# Mutating a minibinder against a Bryobacteraceae DUF1569 protein

The starting design was a helical minibinder of 93 residues. Its first helix lay along a largely nonpolar stretch of loops and a short helix on the target, a DUF1569 domain-containing protein from a Bryobacteraceae bacterium. All structures were computed, and each effect on binding was judged from a prediction model's score for the interface rather than measured.

Target sequence: MKSLSDPQHRVAIVERIKTVHPESRAVWGRMNAHQMLCHCTDAFRVAFGEKTVSPAPWPIPGRLLKLGALWFPVAWPKNVATRPEIDQAGGAGTNPTDFTLDRRKLIGSLDRFCRTDLELAGAVHPIFGSMSSADWKRWAWLHLDHHLRQFGC

Starting design: MTPEERKAEAKVIARGLLALAVVAGRKAEATGKHNPELDELEALLKKQPKDVLELILEFAQDQLADMDEGDDPELYAGVKTMIRVLKKVIASQ

Co-folded model of the target and the binder:
């Protein structure tokens, strides 16, 4: 299974981020490509505890959501509603500024994430709850992959 | 909530429940006995609205149709277990 624990997967995902173009078209959802870059950066801010997200009120335990999302070999569903605090298309997600700068910020956040032991720091995912270091690295890869595929990247 | 968002929610729920169904299916094969994971699966499914249950069933059936049992026998068995329990719960509605 792919994960940011593997340096080859890190390099590959960064190269995919570099292929994102301002005119890249979404296959699903309401974000444009620039908003998607900002959304992914906000997700890293949430992981770092720098942005707060309300819990999703899904009617099953977070531990099962985590296992199904991170450790099953099935792609994440398209069109899952984004938490309003990190929603760029109609919520409080960080707005785009400069495309080149915002892409660089995402790559920088990814690099910082890979250098940070979030489990040791006591970070908790707002939906999945407690996360091991392996869980965090798997989540980050899956989240980026999902949104890159959203834009054909 | 749009129909697309409702379908996406059902898929999120289904994926979480598949993890539980794999454990339940593995234990049933190993022991041939009732297990707590089957009880938990059934209880969580009973909490879902009927329209959500039907979407979860559609998702699980689509997953099974795309799978080769030889590639991942435990996942295949888990999806079958979930479909069986889903049909039981829907029939009891």
């Amino acid at each position: 299974m792919k994960s940011l624990s593997d340096p080859q997967h890190r390099v590959a995902i960064v190269e995919r981020i570099k292929t994102v173009h301002p005119e890249s078209r979404a296959v699903w959802g309401r974000m444009n490509a620039h908003q998607m870059l900002c959304h992914c950066t906000d997700a890293f801010r949430v992981a770092f505890g720098e942005k707060t997200v309300s819990p999703a009120p899904w009617p099953i335990p977070g531990r099962l959501l985590k296992l199904g999302a991170l450790w099953f070999p099935v792609a994440w569903p398209k069109n899952v509603a984004t938490r309003p605090e990190i929603d760029q298309a109609g919520g409080a997600g960080t707005n785009p500024t400069d495309f080149t700068l915002d892409r660089r910020k995402l790559i920088g956040s990814l690099d910082r994430f890979c250098r940070t032991d979030l489990e040791l720091a006591g970070a908790v995912h707002p939906i999945f709850g407690s996360m091991s270091s392996a869980d965090w690295k798997r989540w980050a890869w899956l989240h980026l992959d999902h949104h890159l595929r959203q834009f054909g990247c | 909530m749009t129909p697309e968002e409702r379908k996406a929610e059902a898929k999120v729920i289904a994926r979480g429940l598949l993890a539980l169904a794999v454990v339940a299916g593995r234990k049933a094969e190993a022991t041939g006995k009732h297990n707590p994971e089957l009880d938990e699966l059934e209880a969580l499914l009973k909490k879902q609205p009927k329209d959500v249950l039907e979407l979860i069933l559609e998702f699980a059936q689509d997953q099974l149709a795309d799978m080769d049992e030889g590639d991942d026998p435990e996942l295949y068995a888990g999806v079958k277990t979930m479909i069986r329990v889903l049909k039981k719960v829907i029939a009891s509605q």

On the binder's first helix, Glu9 and Val12 rested against the target's Trp58, Arg15 reached the backbone between target residues 68 and 75, and Leu18, Ala19 and Val22 gathered around the target's Phe72. From the second helix, Leu44 met the target's Ile60 and Pro61, while Glu40 formed a salt bridge with its Arg63.

Each mutant was made from the running best, and its mutation was carried forward only if it scored higher. Mutated positions always belong to the binder.

## 1. Glycine 16 to leucine

Gly16, on the first helix, lay in faint contact with the target's Ile60, Leu64, Leu65 and Gly68. With leucine there, the mutant scored far below the starting design. No reliable binding arrangement emerged. Glycine has no side chain and lets a helix approach its partner closely, so leucine probably needed room that was not available.

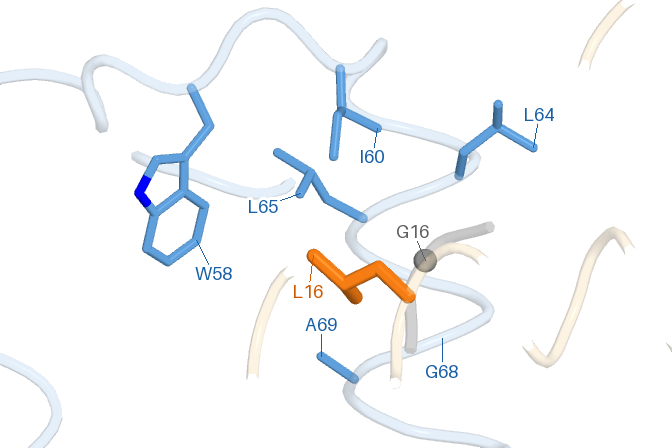
Glycine 16 to leucine near target Ile60, Leu64, Leu65 and Gly68, with the old side chain gray, the new one orange and target residues blue. Throughout, dashed lines are the polar contacts of just the one model drawn; the text counts only contacts that most of the models share.

## 2. Leucine 17 to isoleucine

Neighboring Leu17 only grazed the target's Ile60. The predicted effect of isoleucine was negative. Contact with Ile60 stayed marginal, and the binder's Lys47 gained one with target Pro59. These contacts did not explain the decline, although isoleucine, which branches next to the backbone, generally suits helices less well than leucine.

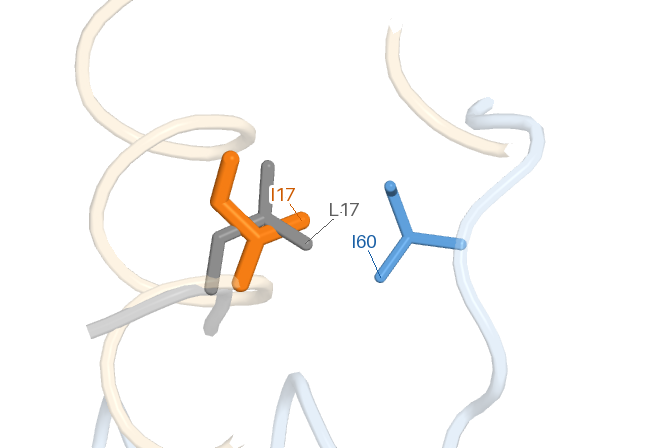
Leucine 17 to isoleucine beside target Ile60.

## 3. Glycine 16 to isoleucine

This mutation put a branched side chain where Gly16 skimmed the target's Ile60, Leu64, Leu65 and Gly68. It was expected to reduce affinity sharply. As with leucine, the binder could not be placed with confidence, suggesting that the obstacle was bulk, however it was branched.

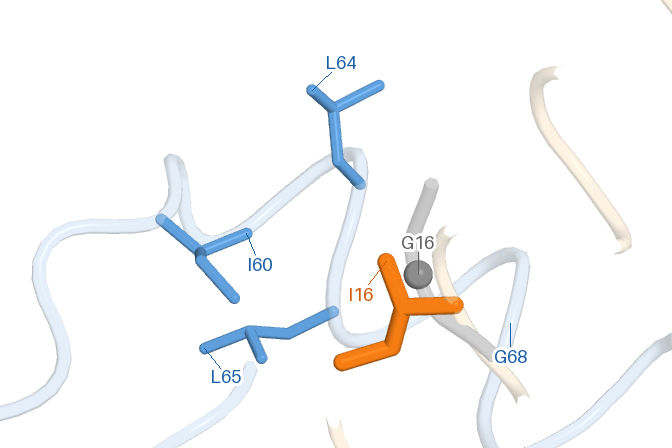
Glycine 16 to isoleucine among target Ile60, Leu64, Leu65 and Gly68.

## 4. Leucine 44 to phenylalanine

Leu44 extended from the second helix to the target's Ile60 and Pro61. The phenylalanine mutant was greatly inferior by the score and yielded no dependable complex. Both residues are hydrophobic, but a broad, rigid ring may not have fitted where leucine did.

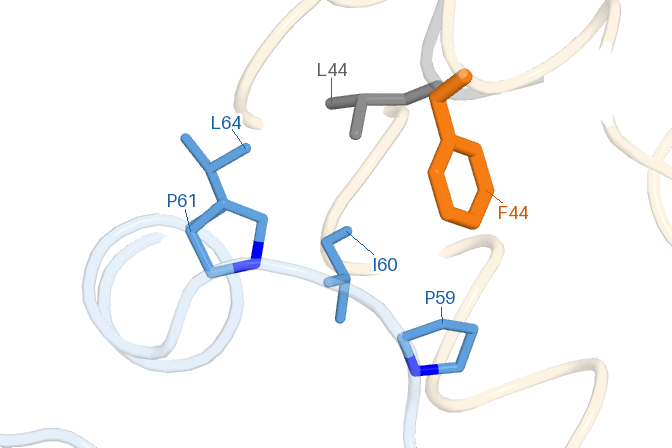
Leucine 44 to phenylalanine near target Pro59, Ile60, Pro61 and Leu64.

## 5. Leucine 20 to arginine

Leu20, farther along the first helix, rested on the target's Leu64. Arginine scored below the running best, still the starting design. The Leu64 contact disappeared and the new positive charge sat near the target's Arg63, while binder Lys47 picked up target Pro59. Lost nonpolar packing and charge repulsion probably both contributed.

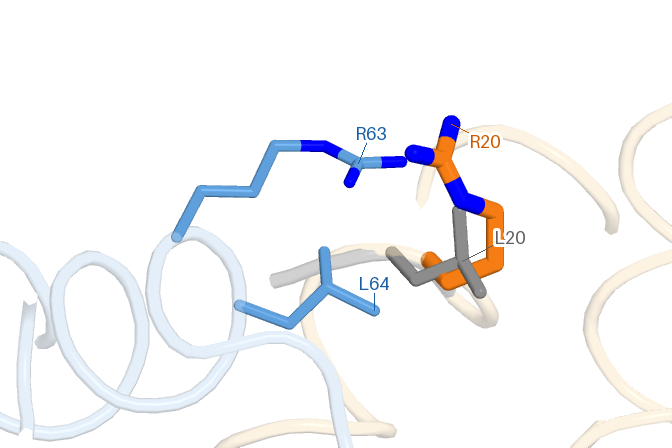
Leucine 20 to arginine beside target Arg63 and Leu64.

## 6. Arginine 15 to methionine

Arg15 hydrogen-bonded to the backbone of the target's Gly68, Ala69, Val74 and Ala75, and lay against Gly68, Val74, Trp76 and Pro77. Methionine was expected to enhance affinity, and this mutant became the running best.

Met15 gave up those hydrogen bonds and nestled against the target's Gly68, Ala69 and Pro77. Burying a charge means stripping away its water, a cost that hydrogen bonds do not always repay. A slender, flexible, uncharged side chain may have suited this nonpolar recess better.

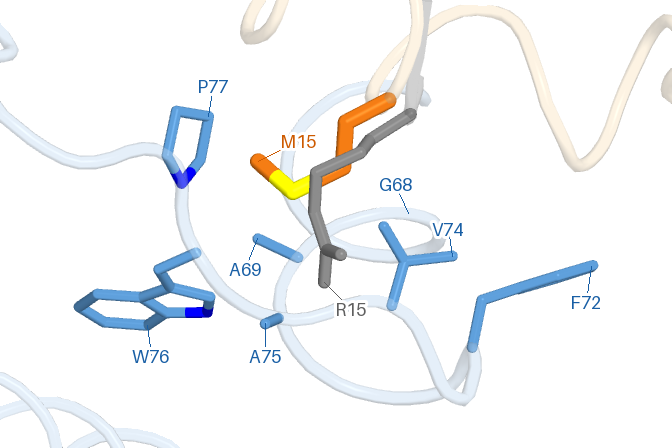
Arginine 15 to methionine amid target Gly68, Ala69, Val74, Ala75, Trp76 and Pro77.

## 7. Leucine 17 to phenylalanine

In the new running best, Leu17 packed against the target's Ile60. Phenylalanine proved inferior by the score. It kept that contact, while binder Val12 reached target Pro77 and binder Gln48 hydrogen-bonded to the backbone of target Pro59. The added contacts left the decline unexplained; leucine's shape may simply have fitted better.

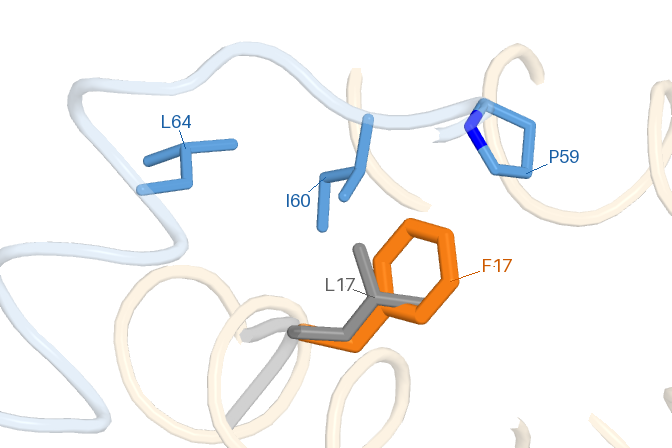
Leucine 17 to phenylalanine near target Pro59, Ile60 and Leu64.

## 8. Glutamate 9 to arginine

Glu9, early in the first helix, leaned on the target's Trp58. Reversing its charge had a positive predicted effect, and Arg9 joined Met15 in the running best.

Arg9 stayed on Trp58 and added a hydrogen bond to the backbone of target Pro57. Binder Ile13 gained contacts with target Trp58 and Pro59, Val12 traded target Val80 for Pro77, and Met15 left target Ala69. Removing a negative charge from beside an electron-rich tryptophan ring may have helped, as may the closer seating of Ile13.

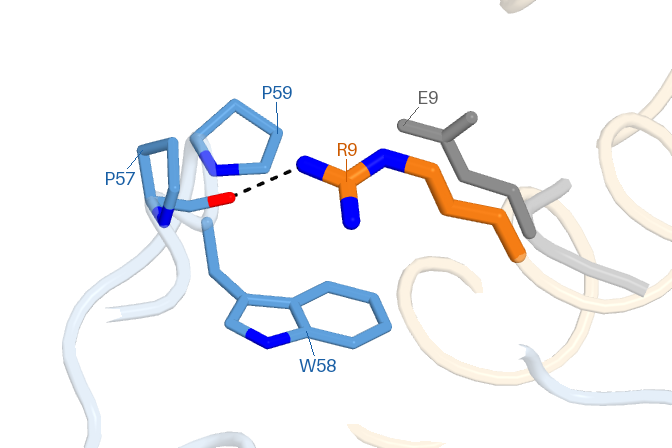
Glutamate 9 to arginine beside target Pro57, Trp58 and Pro59.

## 9. Leucine 17 to arginine

Here a charged residue replaced the leucine resting on the target's Ile60. The mutant scored far below the running best, and its position on the target was uncertain. This site apparently needed a nonpolar side chain, and among those tried it preferred leucine.

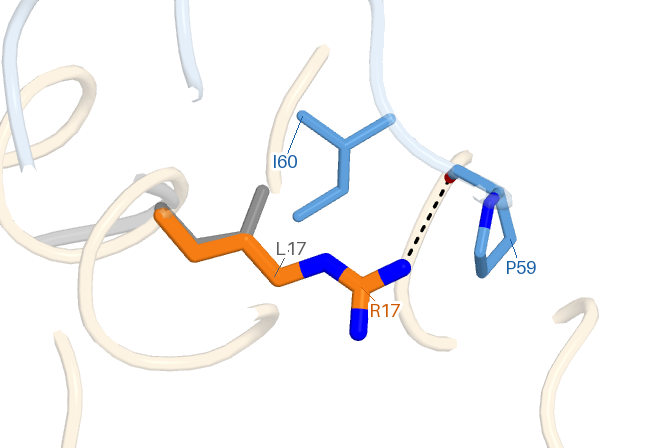
Leucine 17 to arginine near target Pro59 and Ile60.

## 10. Isoleucine 13 to lysine

Ile13 sat on the first helix against the target's Trp58, Pro59 and Ile60. Lysine was expected to reduce affinity. It touched the same residues, but amid other shifts, binder Arg9 lost its hydrogen bond and binder Leu44 lost target Ile60. The longer, charged side chain probably matched this nonpolar patch poorly and unsettled its neighbors.

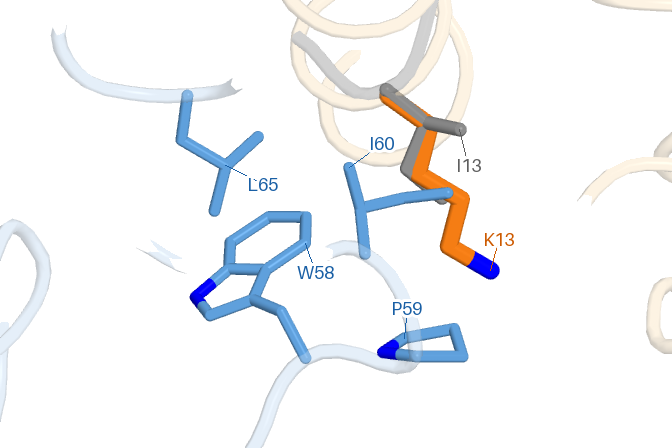
Isoleucine 13 to lysine against target Trp58, Pro59, Ile60 and Leu65.

## 11. Arginine 9 to histidine

Arg9 lay on the target's Trp58 and bonded to the Pro57 backbone. Histidine scored about level with it and was not carried forward. His9 kept the Trp58 contact without the hydrogen bond, and binder Val12 regained target Val80. The bond therefore seemed dispensable in this design.

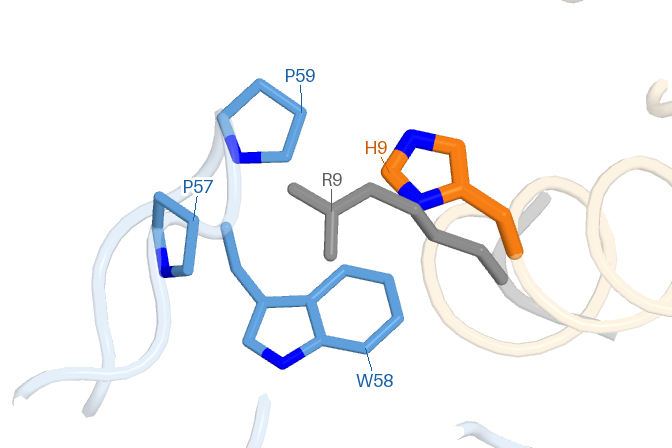
Arginine 9 to histidine beside target Pro57, Trp58 and Pro59.

## 12. Leucine 18 to methionine

By this stage Leu18, on the first helix, only brushed the target's Phe72. The methionine mutant was superior by the score and took over as the running best.

Met18 packed against Phe72. On the binder's fourth helix, Val79 also met Phe72 and Leu75 reached target Pro73, although binder Phe59 lost target Val74. Methionine's unbranched chain and polarizable sulfur suit aromatic rings, and probably helped the binder close around this one.

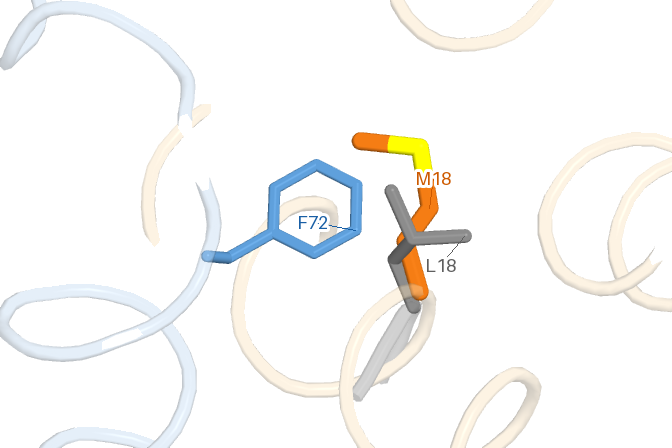
Leucine 18 to methionine beside target Phe72.

## 13. Arginine 9 to histidine, with Met18 present

Histidine again replaced the arginine that engaged the target's Pro57 and Trp58. This time the predicted effect was negative. His9 once more kept only Trp58. Despite some gains elsewhere, binder Ile13, Gln63 and Val79 lost target Ile60, Val74 and Phe72, respectively. Those losses may explain the difference, since a mutation's effect can depend on the rest of the design.

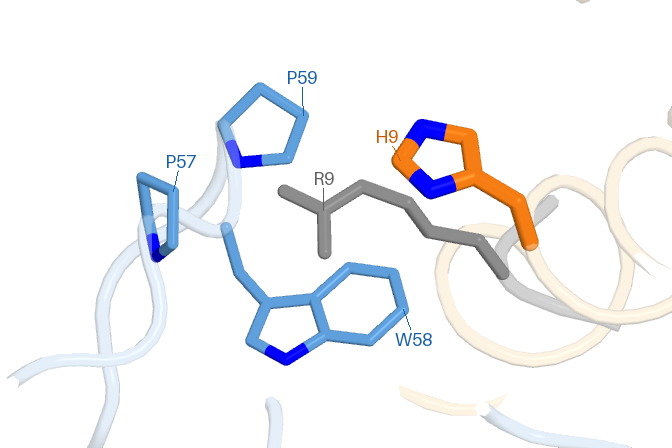
Arginine 9 to histidine near target Pro57, Trp58 and Pro59.

## 14. Isoleucine 13 to phenylalanine

An aromatic ring took the place of Ile13 against the target's Trp58, Pro59 and Ile60. A large reduction in affinity was expected. Phe13 kept those partners, but as with lysine, binder Arg9 lost its hydrogen bond and binder Leu44 lost target Ile60. Met15 also exchanged target Val74 for Ala69. Hydrophobicity alone seemed insufficient, and the site probably required isoleucine's compact shape.

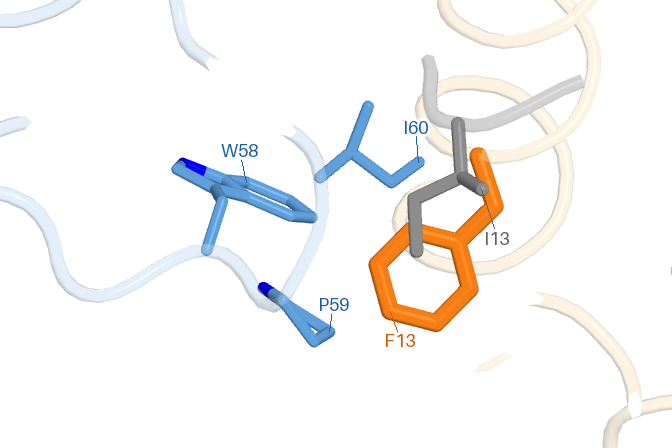
Isoleucine 13 to phenylalanine against target Trp58, Pro59 and Ile60.

## 15. Arginine 9 to glutamine

This mutation removed the charge from the residue contacting the target's Pro57 and Trp58. The predicted effect was neutral, and arginine stayed. Gln9 lay on Trp58 without the hydrogen bond, and other contacts held. Arginine's advantage over glutamate may thus have come largely from removing the acid, although the histidine results showed that other replacements were not always equivalent.

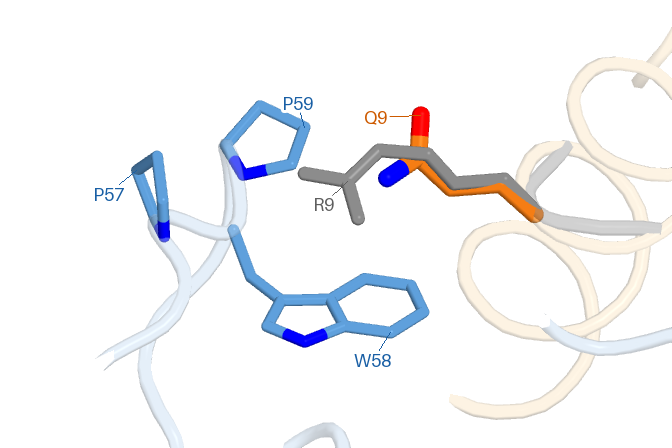
Arginine 9 to glutamine beside target Pro57, Trp58 and Pro59.

## 16. Methionine 15 to tryptophan

Met15 now contacted the target's Gly68, Val74 and Pro77. Tryptophan scored far below it. Trp15 added target Phe72, Ala75 and Trp76, but binder Ala19 and Val79 lost Phe72, and binder Gln63 lost Val74. The bulky ring probably overfilled the recess, gaining contacts at its neighbors' expense.

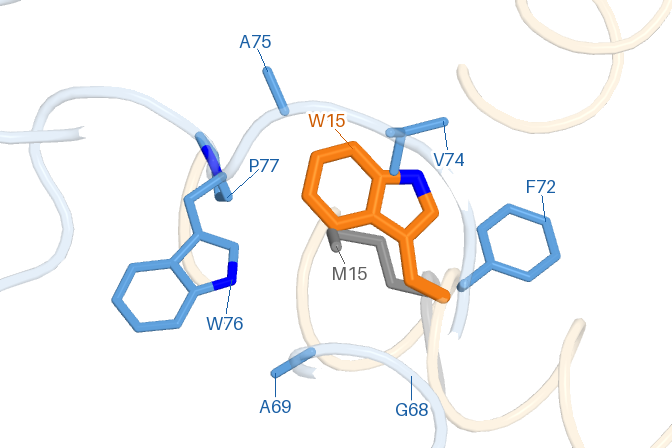
Methionine 15 to tryptophan amid target Gly68, Phe72, Val74, Ala75, Trp76 and Pro77.

## 17. Glutamate 5 to arginine

Glu5, near the start of the first helix, touched the target's Ala81. Arginine left the expected affinity essentially unchanged and was not kept. It preserved that contact while bringing its charge near the target's Arg30. At the rim of the interface, water may have screened the repulsion.

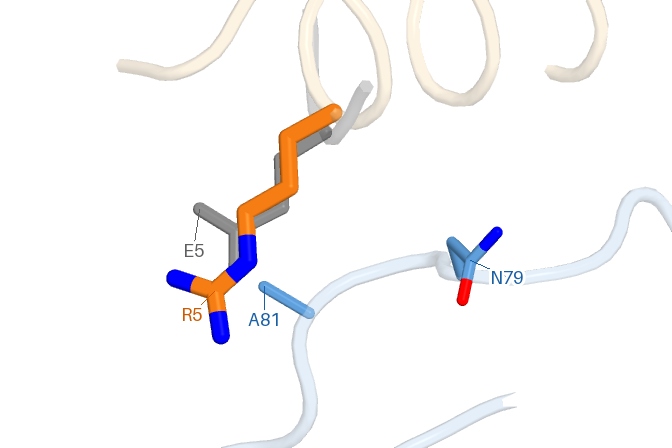
Glutamate 5 to arginine near target Asn79 and Ala81.

## 18. Leucine 20 to valine

Leu20 still rested on the target's Leu64. Valine was inferior by the score. It kept that contact, but binder Ala19 and Val79 lost target Phe72, and binder Leu44 lost target Pro61. Together with the arginine result, this suggested that the position needed leucine's reach as well as its nonpolar character.

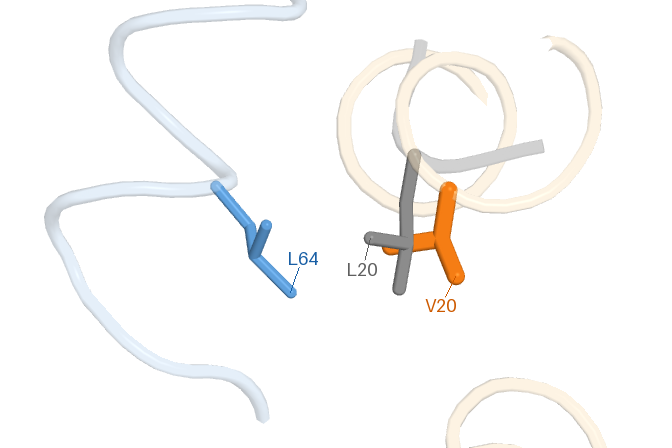
Leucine 20 to valine beside target Leu64.

## What the predictions favored

The best design was mutant 12, which combined arginine 15 to methionine, glutamate 9 to arginine and leucine 18 to methionine. It scored far above the starting design, and its interface was predicted with confidence.

Final design: MTPEERKARAKVIAMGLMALAVVAGRKAEATGKHNPELDELEALLKKQPKDVLELILEFAQDQLADMDEGDDPELYAGVKTMIRVLKKVIASQ

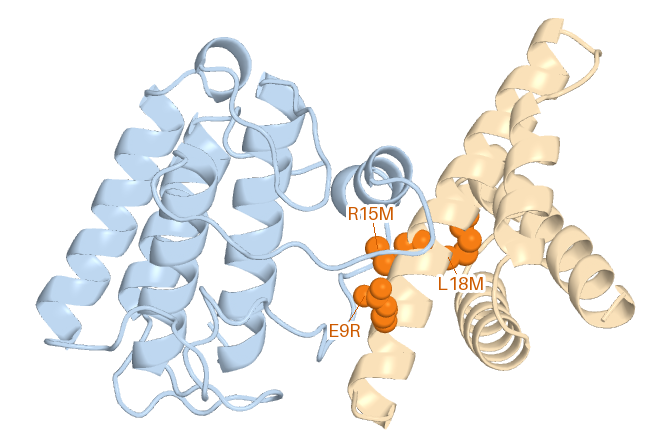
The final complex, with the target pale blue, the binder pale orange and the side chains that differ from the start as orange spheres.

The predictions favored a closely fitted, mostly nonpolar face on the binder's first helix. Compact Ile13 suited the target's Trp58, Pro59 and Ile60, and leucines at 17, 20 and 44 suited the surface formed by its Ile60, Pro61 and Leu64. Flexible methionines did best at 15, against target Gly68, Val74 and Pro77, and at 18, where binder Ala19, Leu75 and Val79 helped surround target Phe72.

Charge was better accommodated toward the edges. Binder position 9 favored arginine or glutamine beside target Trp58, and position 5 accepted either charge. Binder Glu40 remained paired with target Arg63, though its contribution was not tested.

The predictions argued against replacing the binder's Gly16 with anything bulky, placing aromatic rings at 13, 15, 17 or 44, putting positive charges at 13, 15, 17 or 20, keeping glutamate at 9, or exchanging leucine for isoleucine at 17 or valine at 20.